# Interface swaps in a minibinder against an Enterococcus DUF5082 protein

The target was a DUF5082 domain-containing protein from Enterococcus.

Target sequence: MSEEKKKDSLDEMIMLNRELQTVTDELDKNKKQIEKLEEADDITQQIYKENTDILDELAYYWKGDKANRFLYTAYEENEYDHKRAMNALDKAQYELEQEQKSLVKKEENLVDKQIKLRQESS

Starting binder: MKELFKRSRKLLRKAVKGIKEDAEGFVEEFEEILQELNDVLIELIEERPDFPAIFIVSQFISRVSRVKRALKAVKEEQEEEEEEE

A model of the two together, with the target as the first chain:
């Protein structure tokens, strides 16, 4: 009886350690994905600023009604695309942060189970 | 790939500053750069690289294409002005 319970407790602790390692690996992957998304956000802001800068230069060197119509459309397209890109990045950031919170909670639950199992074994 | 982006930025600035002087010549240079950018984009998609690289190349293609349309519009404008003489 005492030896059977010790073997069952050891088996459960081994399983909890494996699950905890899996969650830790998933948290590491999630953190790297968040870092990459932050880099993508910076790159996106730079790209759309460069797009605006080139349109501003075009407006300086090309004057007239045809130029004004072209530039009006180009500025609108650039602004629309920028907003779409930022909305997509915001959505991806939110999803990664929700995944992170879920994984942290799962990690906490596994640690709590380990603590309780150790207490029961002593 | 960084060298191609550097060349693209340089060509864009040059073409915008000279848009009234040599629009047709710049169109030809832009077509060459677009071919190179498209080749890089295809290679990136086939190797499944990270998202920023594909996005950056796509945005360079879009930017070059937009200025190329402006160059063509300037050429058309100049041809219309010459016919009125």
């Amino acid at each position: 009886m005492s030896e059977e319970k010790k073997k069952d407790s050891l088996d459960e602790m081994i399983m909890l350690n494996r699950e905890l390692q899996t969650v830790t690996d998933e948290l590491d992957k999630n953190k790297k994905q968040i870092e990459k998304l932050e880099e993508a956000d910076d790159i996106t802001q730079q790209i759309y600023k460069e797009n605006t800068d080139i349109l501003d230069e075009l407006a300086y060197y090309w004057k007239g009604d045809k130029a004004n119509r072209f530039l009006y459309t180009a500025y609108e397209e650039n602004e629309y695309d920028h907003k779409r890109a930022m909305n997509a990045l915001d959505k991806a950031q939110y999803e990664l942060e929700q995944e992170q919170k879920s994984l942290v909670k799962k990690e906490e639950n596994l640690v709590d189970k380990q603590i309780k199992l150790r207490q029961e074994s002593s | 790939m960084k060298e191609l982006f550097k060349r693209s930025r340089k060509l864009l600035r040059k073409a915008v500053k000279g848009i009234k002087e040599d629009a047709e010549g710049f169109v030809e240079e832009f077509e060459e750069i677009l071919q190179e950018l498209n080749d890089v984009l295809i290679e990136l998609i086939e190797e499944r690289p990270d998202f920023p690289a594909i996005f950056i190349v796509s945005q360079f293609i879009s930017r070059v294409s937009r200025v190329k349309r402006a160059l063509k519009a300037v050429k058309e404008e100049q041809e219309e002005e010459e016919e009125e003489e």

All structures and binding effects described here were predicted from computer-built interfaces, and none was measured.

## K20→V + R66→E

The candidate K20→V + R66→E was predicted to bind far worse than the starting design, which remained the template for further swaps. Binder K20, in helix 1, had only grazed target Y61 and W62, whereas R66, in helix 3, had packed against target F70 and formed a salt bridge with target E77. No reliable bound position emerged. Placing an acid opposite that glutamate probably turned attraction into repulsion.

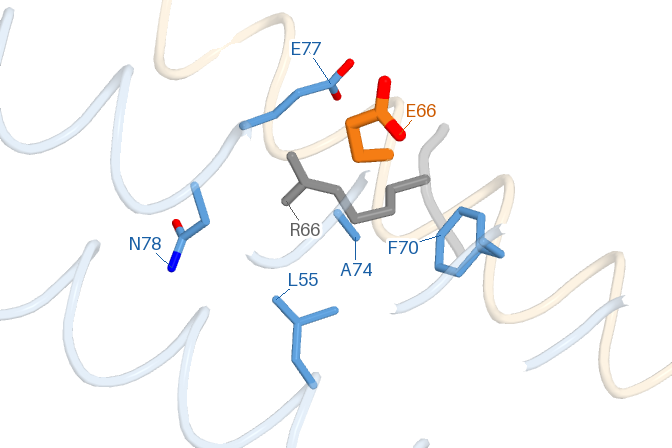
R66→E near target F70 and E77, with the old side chain in gray, the new one in orange and target residues in blue. Here and below, any dashes link polar atoms that lie close in one sampled model; only those that persist from model to model count as bonds in the text.

## V74→P + E80→V

With V74→P + E80→V, predicted binding was much worse. In helix 3, binder V74 had rested on target W62, and E80 had just reached target K66. The candidate could not be placed with confidence. Proline lacks the backbone NH needed for helical hydrogen bonding, so it may have distorted this end of the helix.

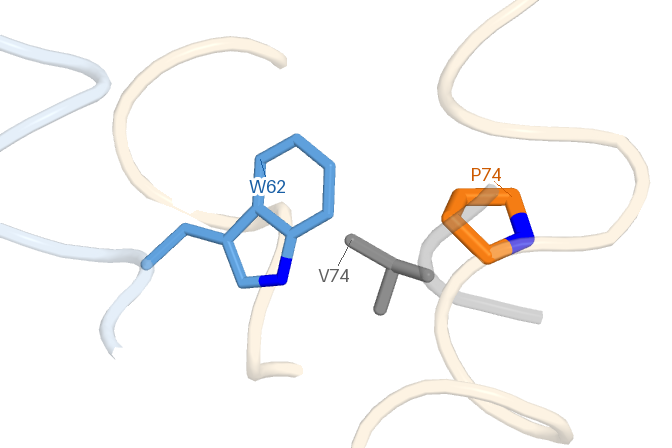
V74→P beside target W62, with the candidate overlaid on the template's pose.

## L12→Y + V74→L

L12→Y + V74→L was also predicted to bind far worse. Binder L12 had brushed target I54 from helix 1, while V74 had sat against target W62. Both swaps added bulk, so crowding was plausible, but there was no dependable model of the complex to confirm it.

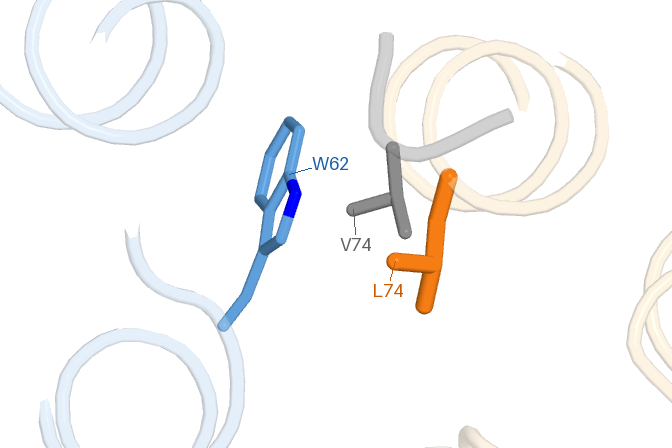
V74→L beside target W62.

## P52→S + A73→V

The candidate carrying P52→S + A73→V was predicted to bind better and became the template. Near the start of helix 3, binder S52 packed against target K36, where proline had made no lasting contact. Toward the other end, V73 kept alanine's contact with target W62 and also reached target K66.

That lysine gained packing from binder E77 and a salt bridge with binder E80, while losing its bridge with binder E76. Binder V16 and A70 lost contact with target I54 and L58, respectively. A closer fit at either end of the helix could have explained the gain.

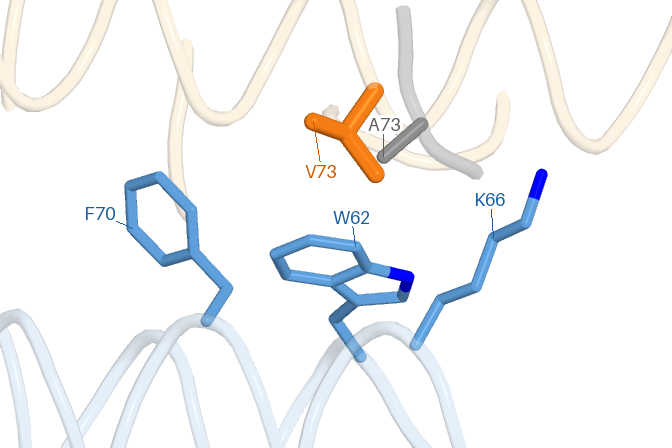
A73→V among target W62, K66 and F70.

## I56→L + F60→D

Modelled binding became far worse with I56→L + F60→D, and the template was kept. On helix 3, binder I56 had lain against target A40 and I43, and F60 against target I47. The candidate had no convincing bound pose. Aspartate is costly to shield from water and probably suited this nonpolar patch poorly, although leucine's different branching may also have mattered.

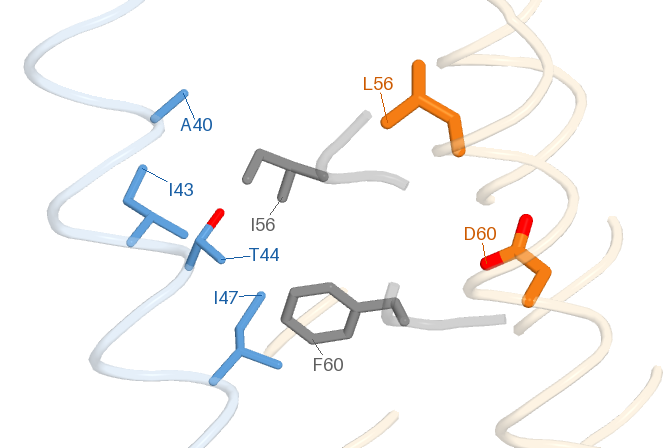
I56→L + F60→D near target A40, I43 and I47, overlaid on the template's pose.

## F51→M + E77→R

F51→M + E77→R was predicted to bind much worse. Binder F51 had packed against target L37 and A92. Far along the same helix, binder E77 had hydrogen-bonded to target W62 and touched target K66. The new contacts could not be modelled reliably, but losing an aromatic ring and replacing a hydrogen-bond acceptor with a positive charge beside lysine were both plausible costs.

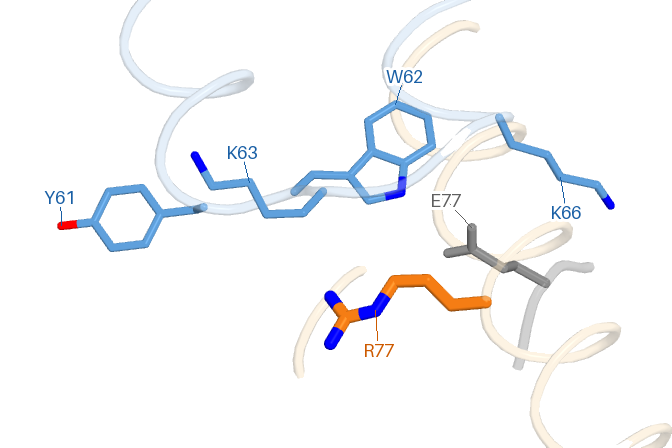
E77→R near target W62, K63 and K66, overlaid on the template's pose.

## F51→Q + R63→W

For F51→Q + R63→W, the prediction was again far worse binding. The polar binder Q51 found no stable partner, giving up target L37 and A92. Midway along helix 3, R63 had formed a salt bridge with target E50 and hydrogen bonds with target N51 and the I47 backbone. W63 kept only the N51 bond among these, while packing against target E50, N51 and I54.

Elsewhere, binder R13 gained a salt bridge with target E57, binder Q59 traded target I47 for a hydrogen bond to target Y48, and binder R66 left target F70. The new contacts apparently did not offset the losses.

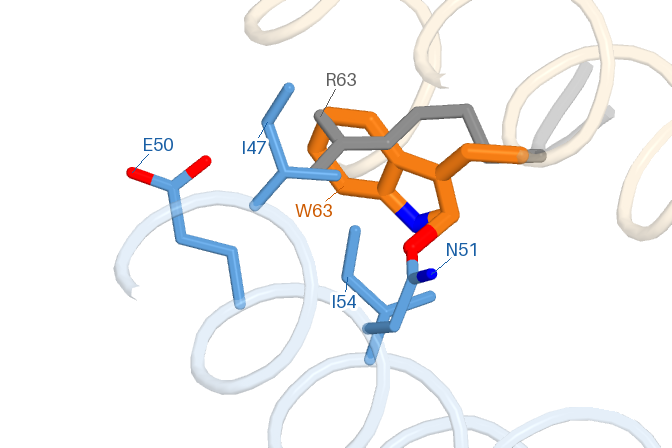
R63→W among target I47, E50, N51 and I54.

## Q59→R + V74→H

The pair Q59→R + V74→H was expected to bind far worse, and it gave no trustworthy pose. Binder Q59 had hydrogen-bonded to target T44 and packed against both T44 and I47, while V74 had contacted target W62. Arginine brought length and charge, and histidine a larger, polar ring. Either may have been hard to accommodate.

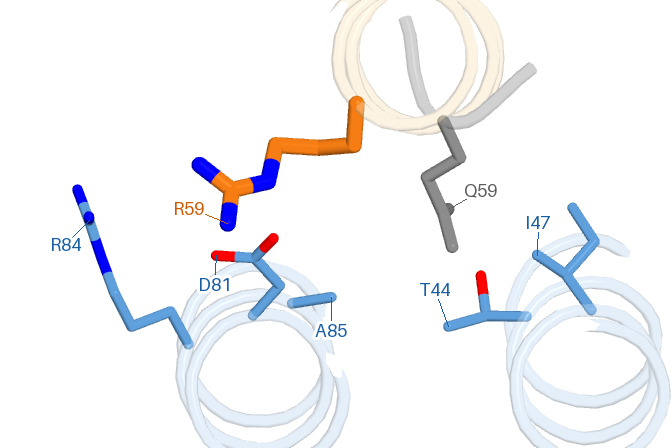
Q59→R near target T44, I47, D81 and R84, overlaid on the template's pose.

## R63→Q + S65→Q

Better binding was predicted for R63→Q + S65→Q, and both swaps entered the template. Binder Q63 retained the packing and hydrogen bond with target N51 but gave up arginine's links to target E50 and the I47 backbone. Binder position 65 had no persistent target contact before or after.

Binder R9 now packed against target E50, and Q59 exchanged packing on target I47 for a hydrogen bond to target Y48. The contacts did not clearly explain the gain. Glutamine favors helices more than serine does, so Q65 may have steadied helix 3.

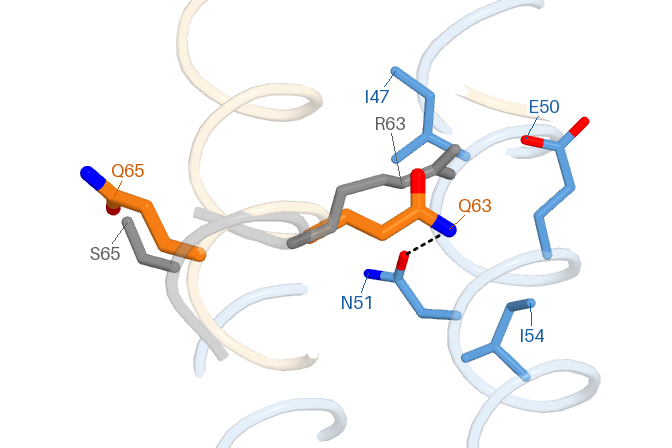
R63→Q + S65→Q with target I47, E50, N51 and I54.

## R66→K + A70→R

R66→K + A70→R was predicted to bind far worse and was dropped. In the template, binder R66 had formed salt bridges with target E77 and D81 and packed against target F70, A74 and N78. Binder A70 had also touched target F70. The candidate's placement was uncertain. Lysine kept the charge but may not have spanned both acids as arginine's broad tip did, and arginine at 70 may have crowded the aromatic ring.

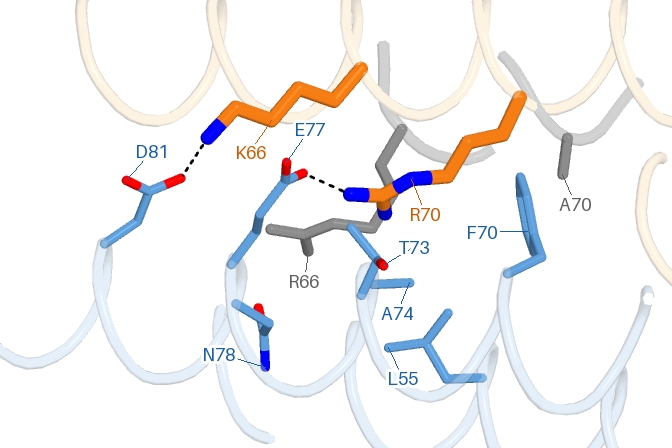
R66→K + A70→R near target F70, A74, E77, N78 and D81.

## S62→M + V74→A

With S62→M + V74→A, the binder was predicted to bind better, making this the new template. In helix 3, S62 had lacked a regular partner, whereas the longer M62 packed against target D81. Binder A74 still touched target W62 despite its smaller size, and binder K20 gained packing on the same ring. Methionine's reach, extra room around the tryptophan or the helical preference of both new residues could have helped.

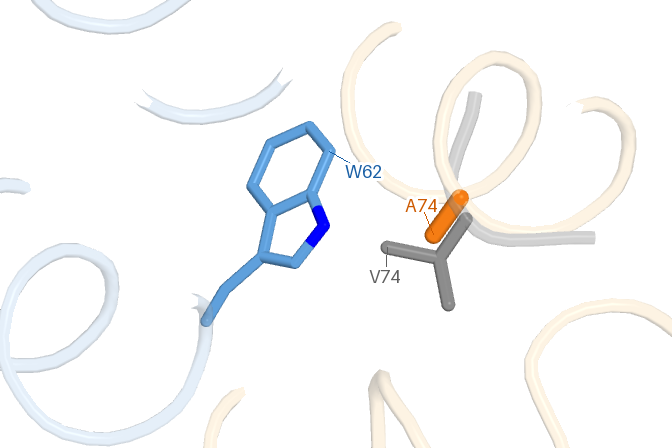
V74→A beside target W62.

## R13→E + V67→I

Computed binding was much worse for R13→E + V67→I, so neither swap was kept. Binder R13, in helix 1, had packed against target I54 and E57 and formed a salt bridge with the latter. E13 only skimmed I54. Binder I67 packed against that isoleucine more fully than valine had, but binder I19 and A70 lost target Y61 and W62, respectively. The charge reversal near target E57 seemed the likelier cause.

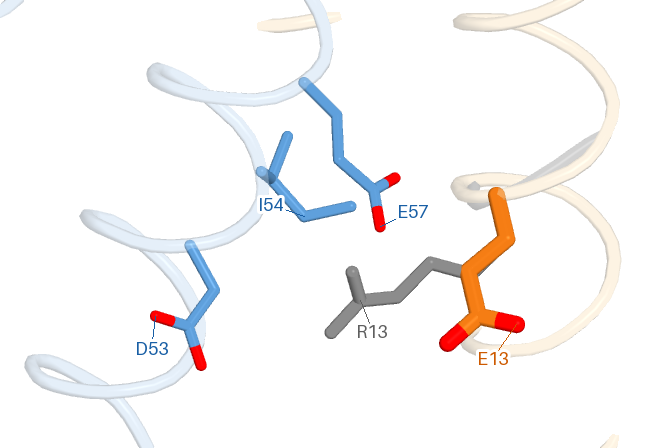
R13→E near target D53, I54 and E57.

## Q59→F + A74→E

The candidate Q59→F + A74→E was predicted to bind far worse. Binder Q59 had hydrogen-bonded to target Y48, which a phenylalanine side chain could not do in the same way. Glutamate at binder position 74 put bulk and charge where a methyl group had met target W62. Without a credible bound structure, both remained possible explanations.

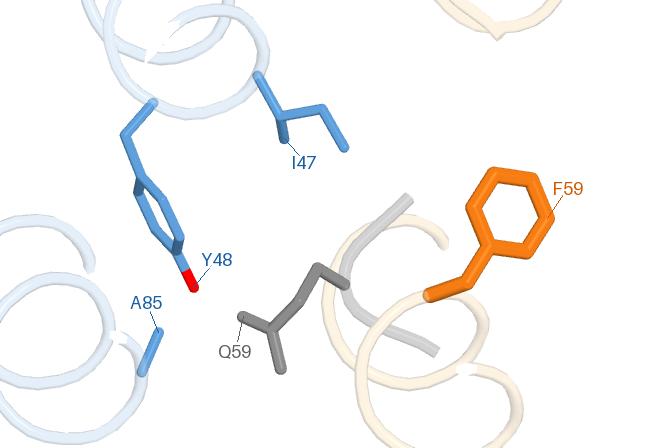
Q59→F near target I47, Y48 and A85, overlaid on the template's pose.

## R13→E + K17→H

R13→E + K17→H led to far worse predicted binding. Binder H17 preserved lysine's packing on target Y61, but E13 lost arginine's contacts with target I54 and E57. Binder I19 also left target Y61, and binder R66 lost target A74 and its salt bridge with target E77. R13→E had now fared badly with two different partners, suggesting that this acidic stretch of the target disfavored another acid, though the swap was never tried alone.

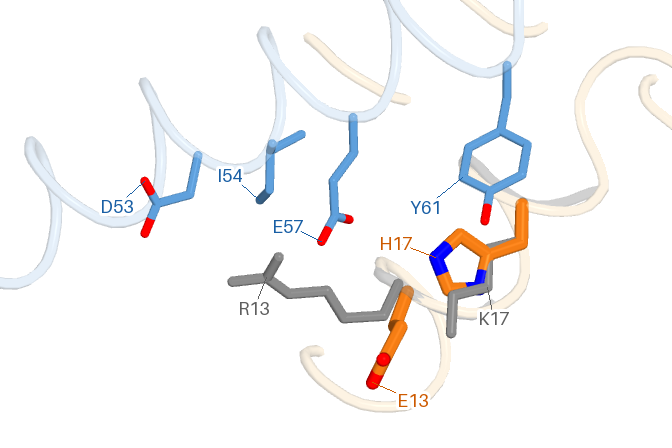
R13→E + K17→H with target D53, I54, E57 and Y61.

## I19→V + K20→G

After I19→V + K20→G, the binder was expected to bind much worse. Binder V19 kept isoleucine's contacts with target Y61 and W62 and added target L58, while G20 lost lysine's packing on W62. Glycine may have both uncovered the tryptophan and loosened helix 1, although the contact changes alone were modest for so large a drop.

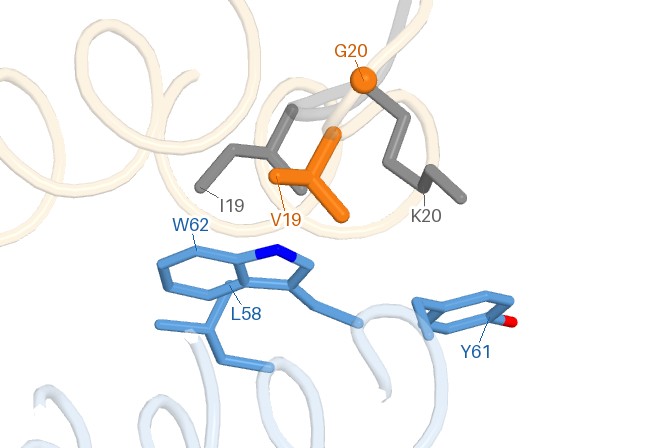
I19→V + K20→G near target L58, Y61 and W62.

## R9→E + S52→N

Far worse binding was predicted for R9→E + S52→N. In helix 1, binder E9 lost the packing and salt bridge that arginine had made with target E50. Binder N52 touched target A40 and I43 in place of K36.

Nearby, binder F51 lost target L37 and A92, and binder F55 moved from target A85 to I47. Binder Q59 also gained target I47, and L12 gained target I54. The pattern suggested a shift at the start of helix 3 on top of an unfavorable charge reversal.

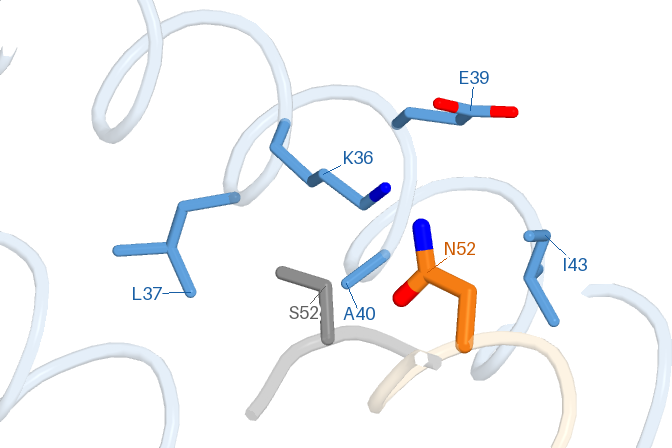
S52→N near target K36, L37, A40 and I43.

## I19→E + R69→K

I19→E + R69→K was predicted to bind far worse, leaving the template unchanged. Binder I19 had nestled against target Y61 and W62, and R69 had packed against target F70 while forming a salt bridge with target E77. No well-defined complex resulted. Glutamate probably matched the aromatic patch poorly, and lysine may not have reproduced arginine's reach.

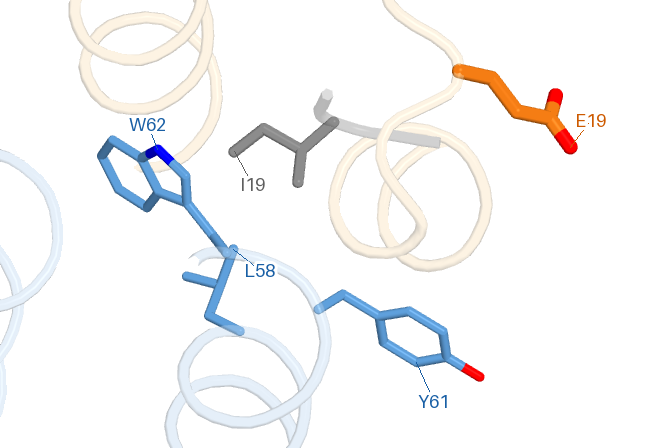
I19→E near target L58, Y61 and W62, overlaid on the template's pose.

## The final design

The best design carried P52→S + S62→M + R63→Q + S65→Q + A73→V + V74→A, all in helix 3. It was predicted to bind far better than the start, with a confidently modelled interface. The swaps arrived in pairs, so none could be credited alone.

Final binder: MKELFKRSRKLLRKAVKGIKEDAEGFVEEFEEILQELNDVLIELIEERPDFSAIFIVSQFIMQVQRVKRALKVAKEEQEEEEEEE

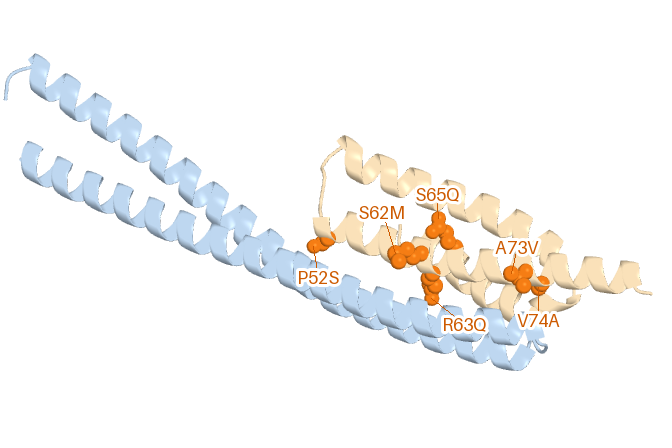
The whole final complex, with the target in pale blue, the binder in pale orange and side chains changed from the start as orange spheres.

## What the target wanted from a binder

The predictions favored arginines facing the target's acids: binder R9 with target E50, R13 with target E57, R66 with target E77 and D81, and R69 with target E77. Binder acids served at the ends of the interface, with D50 paired to target K36, E80 paired to target K66 and E77 hydrogen-bonded to target W62. In between, the neutral amides of binder Q59 and Q63 bonded to target Y48 and N51.

They also favored nonpolar packing early in helix 3, with binder F51 on target L37 and A92, F55 on target A85, A88 and L89, and I56 on target A40 and I43. The best design added serine at 52 and methionine at 62. Around target Y61 and W62, it combined the carbon chains of binder K17, I19 and K20 with the compact A70, V73 and A74.

With the caution that every swap had a partner, the predictions argued against acids at binder positions 9, 13 and 66, and against charge at the nonpolar positions 19 and 60. They likewise disfavored replacing binder F51 or Q59, shortening R66 or R69 to lysine, putting large side chains at 70 or 74, and introducing proline or glycine into the helices beside target W62.